User: The target is a DUF2808 domain-containing protein from Pleurocapsales: MKKLLIYTSVLSLILAGIPTKILAKDSHGIEGTSHIIGAGAFPFKRLRASHPNHYLRIHVQGQAISSLTIELPEAMTIKDGVKVTDETGTELKPKVTLDPEKVTLAFAQPIAPDTTLSIKLKDVHRERFIIRTLMYRINVLKVGMEREVSLGVARIHTD

The starting nanobody, numbered sequentially like the target, is: QVQLVESGGGLVQAGGSLRLSCAVSGRTFFNLAIGWFRQAPGKEREFVAGIEVIFGNTYVADSAKGRFTISRDNAKNSVYLQMDSLKPEDTALYYCAATRITTFDYQRLFSNMDYWGQGTQVTVSS

Modelled complex:
Amino acid sequence: MKKLLIYTSVLSLILAGIPTKILAKDSHGIEGTSHIIGAGAFPFKRLRASHPNHYLRIHVQGQAISSLTIELPEAMTIKDGVKVTDETGTELKPKVTLDPEKVTLAFAQPIAPDTTLSIKLKDVHRERFIIRTLMYRINVLKVGMEREVSLGVARIHTD
Amino acid sequence: QVQLVESGGGLVQAGGSLRLSCAVSGRTFFNLAIGWFRQAPGKEREFVAGIEVIFGNTYVADSAKGRFTISRDNAKNSVYLQMDSLKPEDTALYYCAATRITTFDYQRLFSNMDYWGQGTQVTVSS
């Protein structure tokens, strides 16, 4: 504990100068926007014939979303479907449309702001193993809007 | 905000088994990655095994592979470490620790835990 406290104290001194509670508290009346929290593959560093799952996490903020689209890297397929879970452990069961270039998740009930979505792309097959960084572009359709909005790119490093 | 309580430690003979439990209280069990760490006398604390709670993916240290299994019981907000084929060198204080899931790079995730339990002693006699 003392050794961990020493390292934590060095980092905490830097962070303590900017109290996150005050800056992050939405007492300023500003809503955040939907964004990508993280991405990864599992299992990692396995046999080249291995077909991992890929994971994406998105924080929904601001307006509710009615759908989410994942633009796929070239030359890949998702063989075993998609699972979506919120931060309470509840499985959401959107209508999933799998096209060669994208996955579309359509939510019968719009996803409310301040929801974290965890998305599992099951049994990902790739034709080109020399590419070690996969890029997924994430778009959302907000309730009441006709056009999708890009959240940017989730990067997954594969070994 | 997150409290972790370990149990299930004790004295066991070499070749025996123990099951450690980590009960998690607080608001965000399903947003957590939970790991087991151990510290033997005179040694640095080391990672043993971890699990991210949402999908149940696990990451196990090489020293524990094949002998230790990590699992979860979401209904009880609990994580378990099943330890089989115990050896005297497994004798240590075992800690449960947790952090929020910010990445699926598990090596990075389990290197920086935010919440720690008080530990439970495991003693393996010859």

Reply: Every structure here is predicted, and every binding outcome is inferred from those models, not measured.

User: Would Ile101→Val in the binder disrupt binding to the target?

Reply: No, it is predicted to enhance binding. Both versions of this CDR3 residue rest against target Arg57 and make a backbone hydrogen bond with it. The pose shifts, bringing binder Lys65 near the likewise positive target Arg48, so the contacts do not explain the gain. Val101 is carried forward.

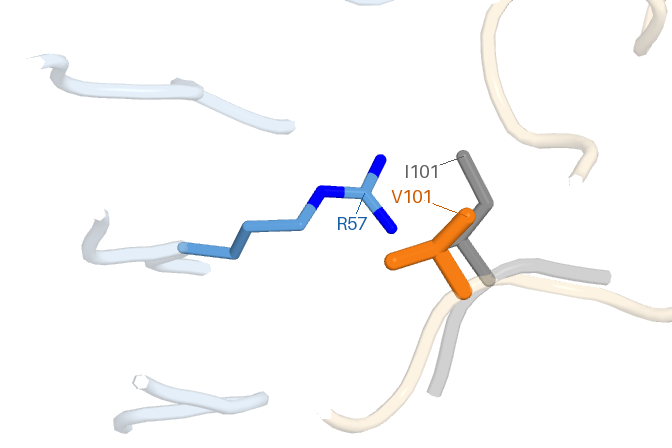
Ile101→Val beside target Arg57, with the old side chain gray, the new one orange and the target blue. Here and below, any dashes link polar atoms that lie close in one sampled model; the text counts only contacts that most of the models share.

User: Say we engineer Phe104→Val into the best design so far. Gain, loss, or no real change?

Reply: A large predicted loss. Phe104 in CDR3 lies across target Ala39, Gly40, Tyr55 and Arg57, and with valine the binder cannot be placed confidently. A short, branched side chain probably cannot cover these strands as a flat ring does. Phe104 stays.

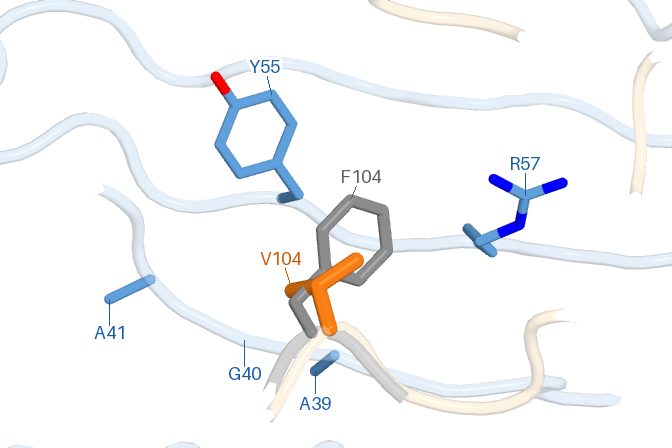
Phe104→Val with target Ala39, Gly40, Tyr55 and Arg57.

User: If the binder carries Tyr59→His, does binding get stronger?

Reply: No, predicted binding stays about the same. Neither residue at this CDR2 position touches the target consistently. Elsewhere, binder Lys65 moves away from target Arg48, and binder Val101 loses its backbone hydrogen bond, changes that may offset each other. The replacement is not kept.

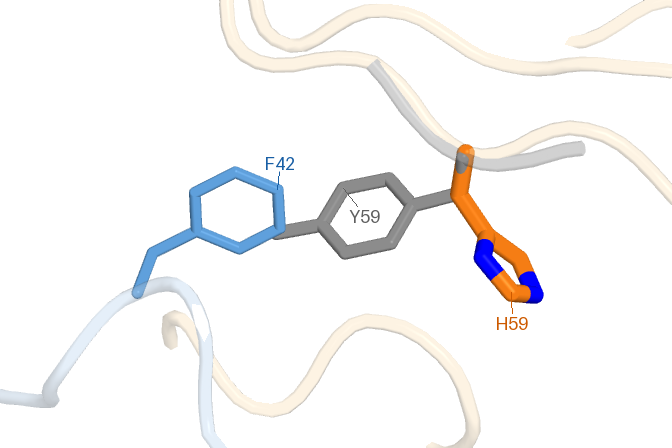
Tyr59→His with target Phe42.

User: Would Thr103→Pro disrupt binding?

Reply: Yes, the model predicts severe disruption. Thr103 in CDR3 only grazes target Ala39, yet the proline variant has no reliable pose. Proline restricts the backbone and lacks an amide hydrogen, so it may distort the loop that presents binder Phe104. Thr103 remains.

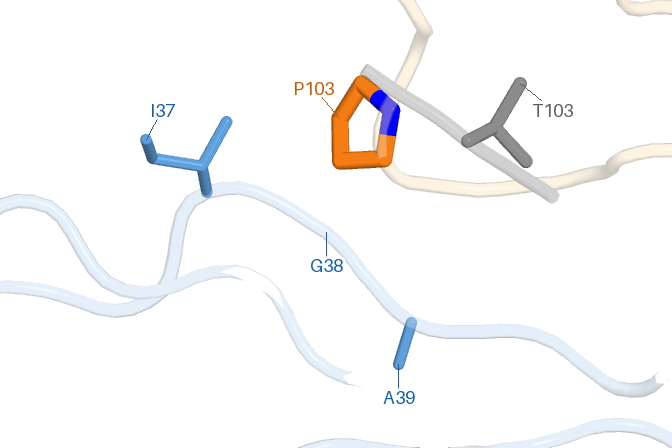
Thr103→Pro with target Ile37, Gly38 and Ala39, overlaid on the earlier pose.

User: Say we put Phe55→Leu into the binder. Gain, loss, or no real change?

Reply: A large loss in computed binding. Binder Phe55, in CDR2, sits against target Tyr55, Ser118 and Lys120, while leucine leaves the binder's placement uncertain. Leucine is also hydrophobic, which suggests that the ring's shape and reach matter. It is discarded.

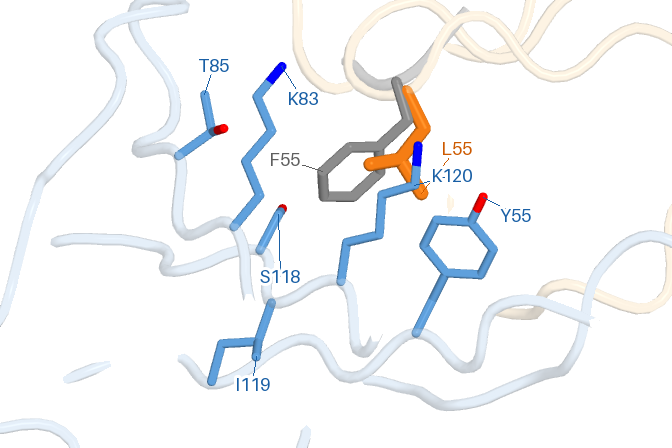
Phe55→Leu with target Tyr55, Ser118 and Lys120, overlaid on the earlier pose.

User: With Asn31→Gln, would the binder hold on more strongly?

Reply: No, binding is expected to stay about level. Asn31 in CDR1 hydrogen-bonds to target Arg57, whereas the longer glutamine leans on target Glu87. Binder Lys65 also leaves target Arg48. The trade seems roughly even, and Asn31 is retained.

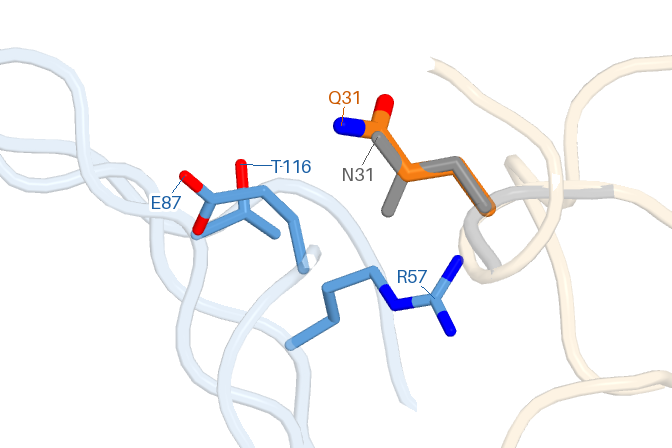
Asn31→Gln with target Arg57, Glu87 and Thr116.

User: Would Thr102→Ile together with Phe104→Val disrupt binding?

Reply: Yes, predicted binding falls sharply. In CDR3, Thr102 only brushes target Ile37 and Gly38, while Phe104 covers the patch around target Ala39 and Gly40. No convincing complex emerges with both replaced. Valine at 104 is already damaging alone, so it could account for the loss, and isoleucine does not rescue it. Neither is kept.

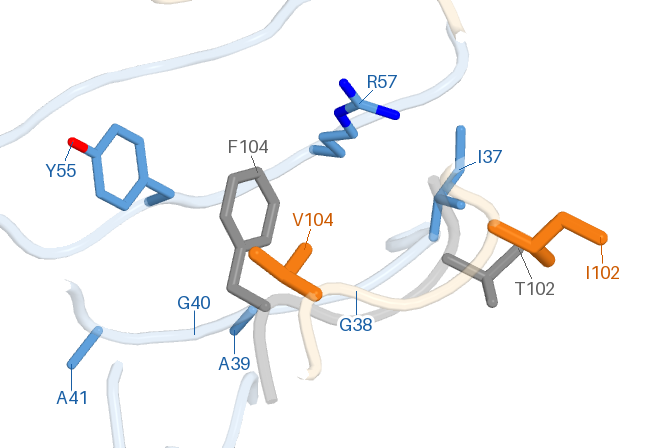
Thr102→Ile and Phe104→Val with target Ile37 through Ala41, Tyr55 and Arg57.

User: Say we combine Phe55→Tyr and Phe104→Ile. Gain, loss, or no real change?

Reply: A large modelled loss. Both phenylalanines normally press against target Tyr55 and its neighbours, and this variant has no dependable pose. Tyrosine adds a hydroxyl that may be hard to accommodate, and isoleucine removes a ring. The trial cannot separate their effects, and both are dropped.

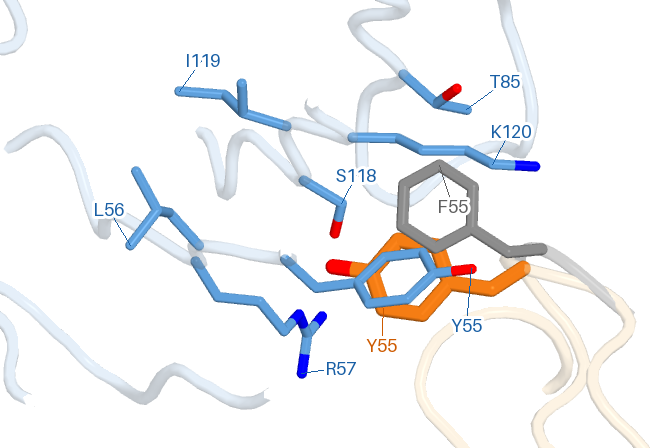
Phe55→Tyr with target Tyr55, Ser118 and Lys120, overlaid on the earlier pose.

User: If the binder carries Thr58→Val and Phe104→Trp, does binding get stronger?

Reply: Yes, it is predicted to get much stronger. Position 58 in CDR2 skims target Phe42 before and after. Trp104 keeps the contacts with target Ala39, Gly40 and Tyr55 but gives up Arg57. Binder Asn31 now bonds to that arginine through the backbone, binder Val101 stops packing against it, and binder Lys65 leaves target Arg48.

Tryptophan's broader ring plausibly suits the flat surface that alanine and glycine offer, although neither replacement is tested alone. Both enter the best design so far.

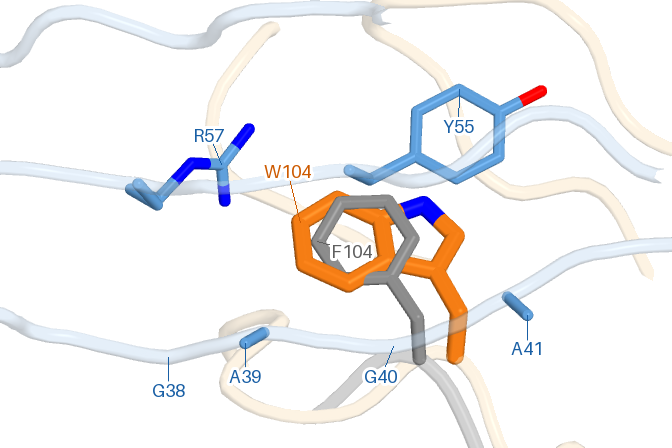
Phe104→Trp with target Ala39, Gly40, Tyr55 and Arg57.

User: Would Tyr106→Met disrupt binding?

Reply: No, it improves predicted binding. Both side chains at this CDR3 position lie against target Phe42. Flexible, nonpolar methionine may fit that ring more snugly, though the unchanged contact leaves the reason open. Met106 is carried forward.

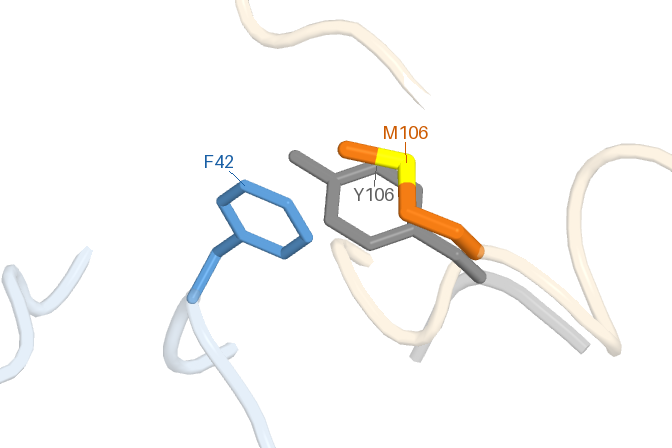
Tyr106→Met with target Phe42.

User: Say we introduce Phe55→Glu. Gain, loss, or no real change?

Reply: A large predicted loss. In the best design so far, binder Phe55 contacts target Tyr55, Lys83, Ser118, Ile119 and Lys120. Glutamate forms salt bridges with both lysines but packs only against Tyr55 and Lys120. Elsewhere, binder Asn31 alters its hydrogen bonding to target Arg57 and reaches target Thr116, and binder Trp104 reaches target Phe42.

Burying a charge is costly, and salt bridges to flexible lysines probably cannot make up for the ring's lost packing. Phe55 stays.

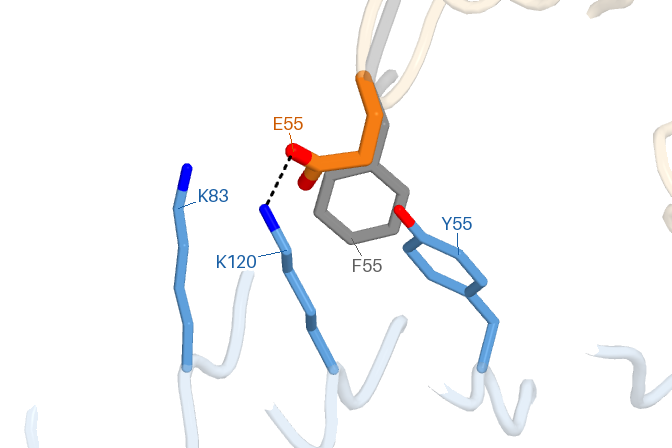
Phe55→Glu with target Tyr55, Lys83 and Lys120, the earlier binder overlaid on the new pose.

User: With Thr102→Asn, would binding get stronger?

Reply: No, computed binding is about the same. Both residues make only glancing contact with target Ile37, Gly38 and Ala39, so this polar exchange in CDR3 seems to matter little. Thr102 is retained.

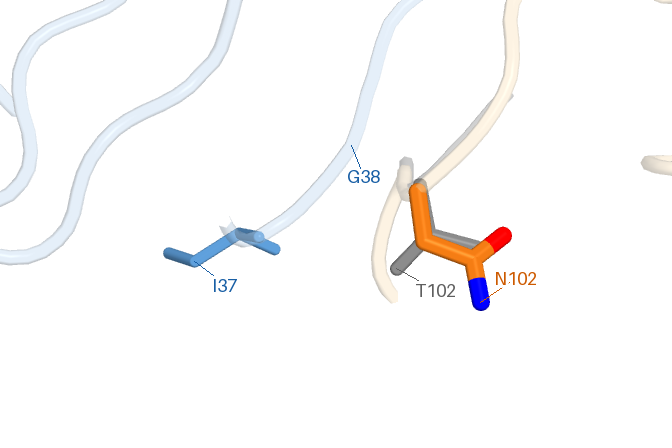
Thr102→Asn with target Ile37 and Gly38.

User: Would Phe55→Leu disrupt binding now that the binder has Trp104 and Met106?

Reply: Yes, severe disruption is again predicted. Without the ring spanning target Tyr55, Lys83 and Ser118 through Lys120, the model finds no trustworthy pose. The gains elsewhere apparently cannot compensate, so Phe55 remains.

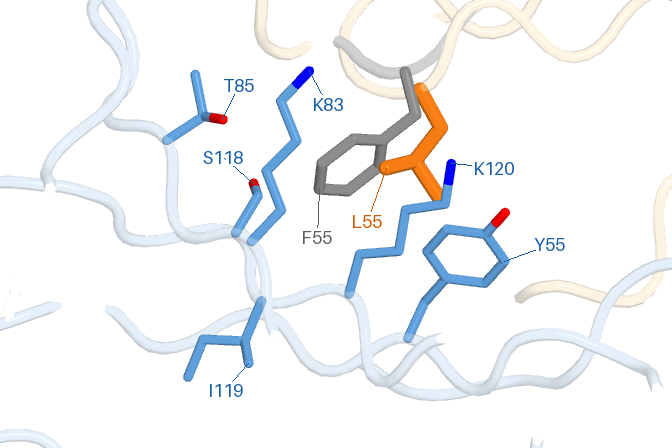
Phe55→Leu with target Tyr55, Lys83 and Ser118 through Lys120, overlaid on the earlier pose.

User: Say we pair Phe30→Gly with Val101→Ile. Gain, loss, or no real change?

Reply: A loss in predicted binding. Phe30 in CDR1 covers the target loop of Glu87, Thr88 and Gly89 and makes a backbone hydrogen bond with target Arg57. Glycine merely grazes Glu87. Binder Ile101 keeps its backbone bond to the arginine and adds packing. Binder Ile54 shifts from target Thr85 to that arginine, binder Asn31 changes its bond to it, and binder Trp104 gains target Phe42.

Lost loop coverage may hurt, but valine also beats isoleucine at 101 in the first trial, so either replacement could contribute. Neither is kept.

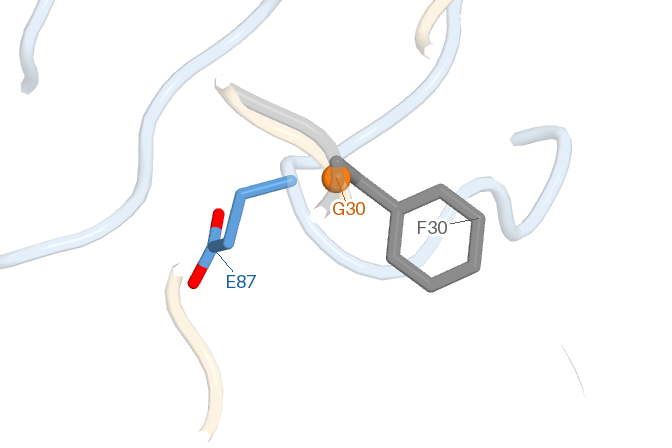
Phe30→Gly with target Glu87, the earlier binder overlaid on the new pose.

User: If the binder carries Val58→Arg, does binding get stronger?

Reply: No, modelled binding hardly changes. Like valine, arginine scarcely reaches target Phe42. Tolerance of such different side chains suggests that this CDR2 position is peripheral, which hints, without proving it, that Trp104 matters more in the earlier paired gain. Val58 stays.

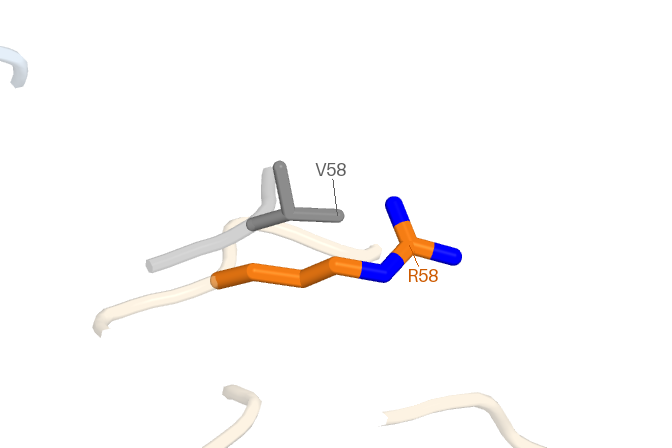
Val58→Arg, with no target residue near enough to be drawn.

User: Would Phe55→Lys disrupt binding?

Reply: Yes, predicted binding is far weaker, and the binder has no well-defined placement. Lysine removes the ring from target Tyr55 and would put a positive charge near target Lys83 and Lys120. Repulsion may contribute, but since leucine and glutamate also fare badly, lost aromatic packing is the likelier common cause. Phe55 is kept.

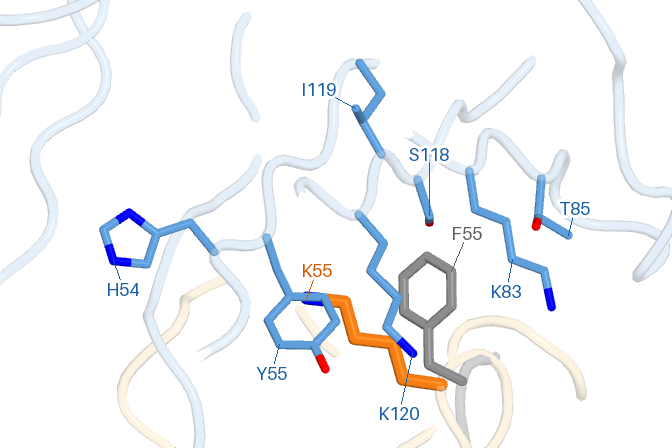
Phe55→Lys with target Tyr55, Lys83 and Lys120, overlaid on the earlier pose.

User: Which design is best overall?

Reply: The one with Thr58→Val, Ile101→Val, Phe104→Trp and Tyr106→Met. Its interface is modelled confidently, and it is predicted to bind far better than the starting nanobody.

Its sequence is: QVQLVESGGGLVQAGGSLRLSCAVSGRTFFNLAIGWFRQAPGKEREFVAGIEVIFGNVYVADSAKGRFTISRDNAKNSVYLQMDSLKPEDTALYYCAATRVTTWDMQRLFSNMDYWGQGTQVTVSS

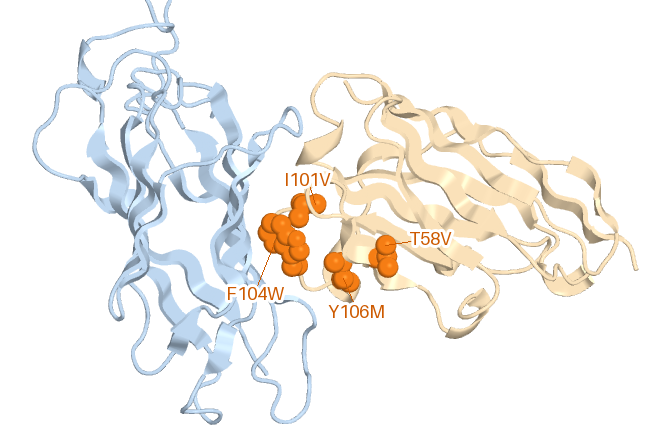
The whole final complex, with the target pale blue, the binder pale orange and the side chains that differ from the start as orange spheres.

User: What does this target want from a binder?

Reply: The predictions favor two aromatic anchors against the target's strands. One is phenylalanine at binder position 55, among target Tyr55, Lys83 and Ser118 through Lys120. The other is a broad ring at 104, tryptophan in the best design, over target Ala39, Gly40 and Tyr55. They also favor methionine over tyrosine at 106, against target Phe42, and valine over isoleucine at 101.

Around these, binder Phe30, Asn31 and Val101 make backbone hydrogen bonds with target Arg57, and Phe30 covers the target's Glu87 to Gly89 loop. Binder Ile54 meets target Thr85 and Ser118, while binder Asn57 touches target Phe42 and hydrogen-bonds to target Tyr55, though no trial varies either one.

Binder positions 31, 58, 59 and 102 tolerate the single replacements tried without a clear benefit. The predictions argue against leucine or a charge at 55, even one that forms salt bridges, against small branched side chains at 104, against proline at 103 and, less certainly, against glycine at 30.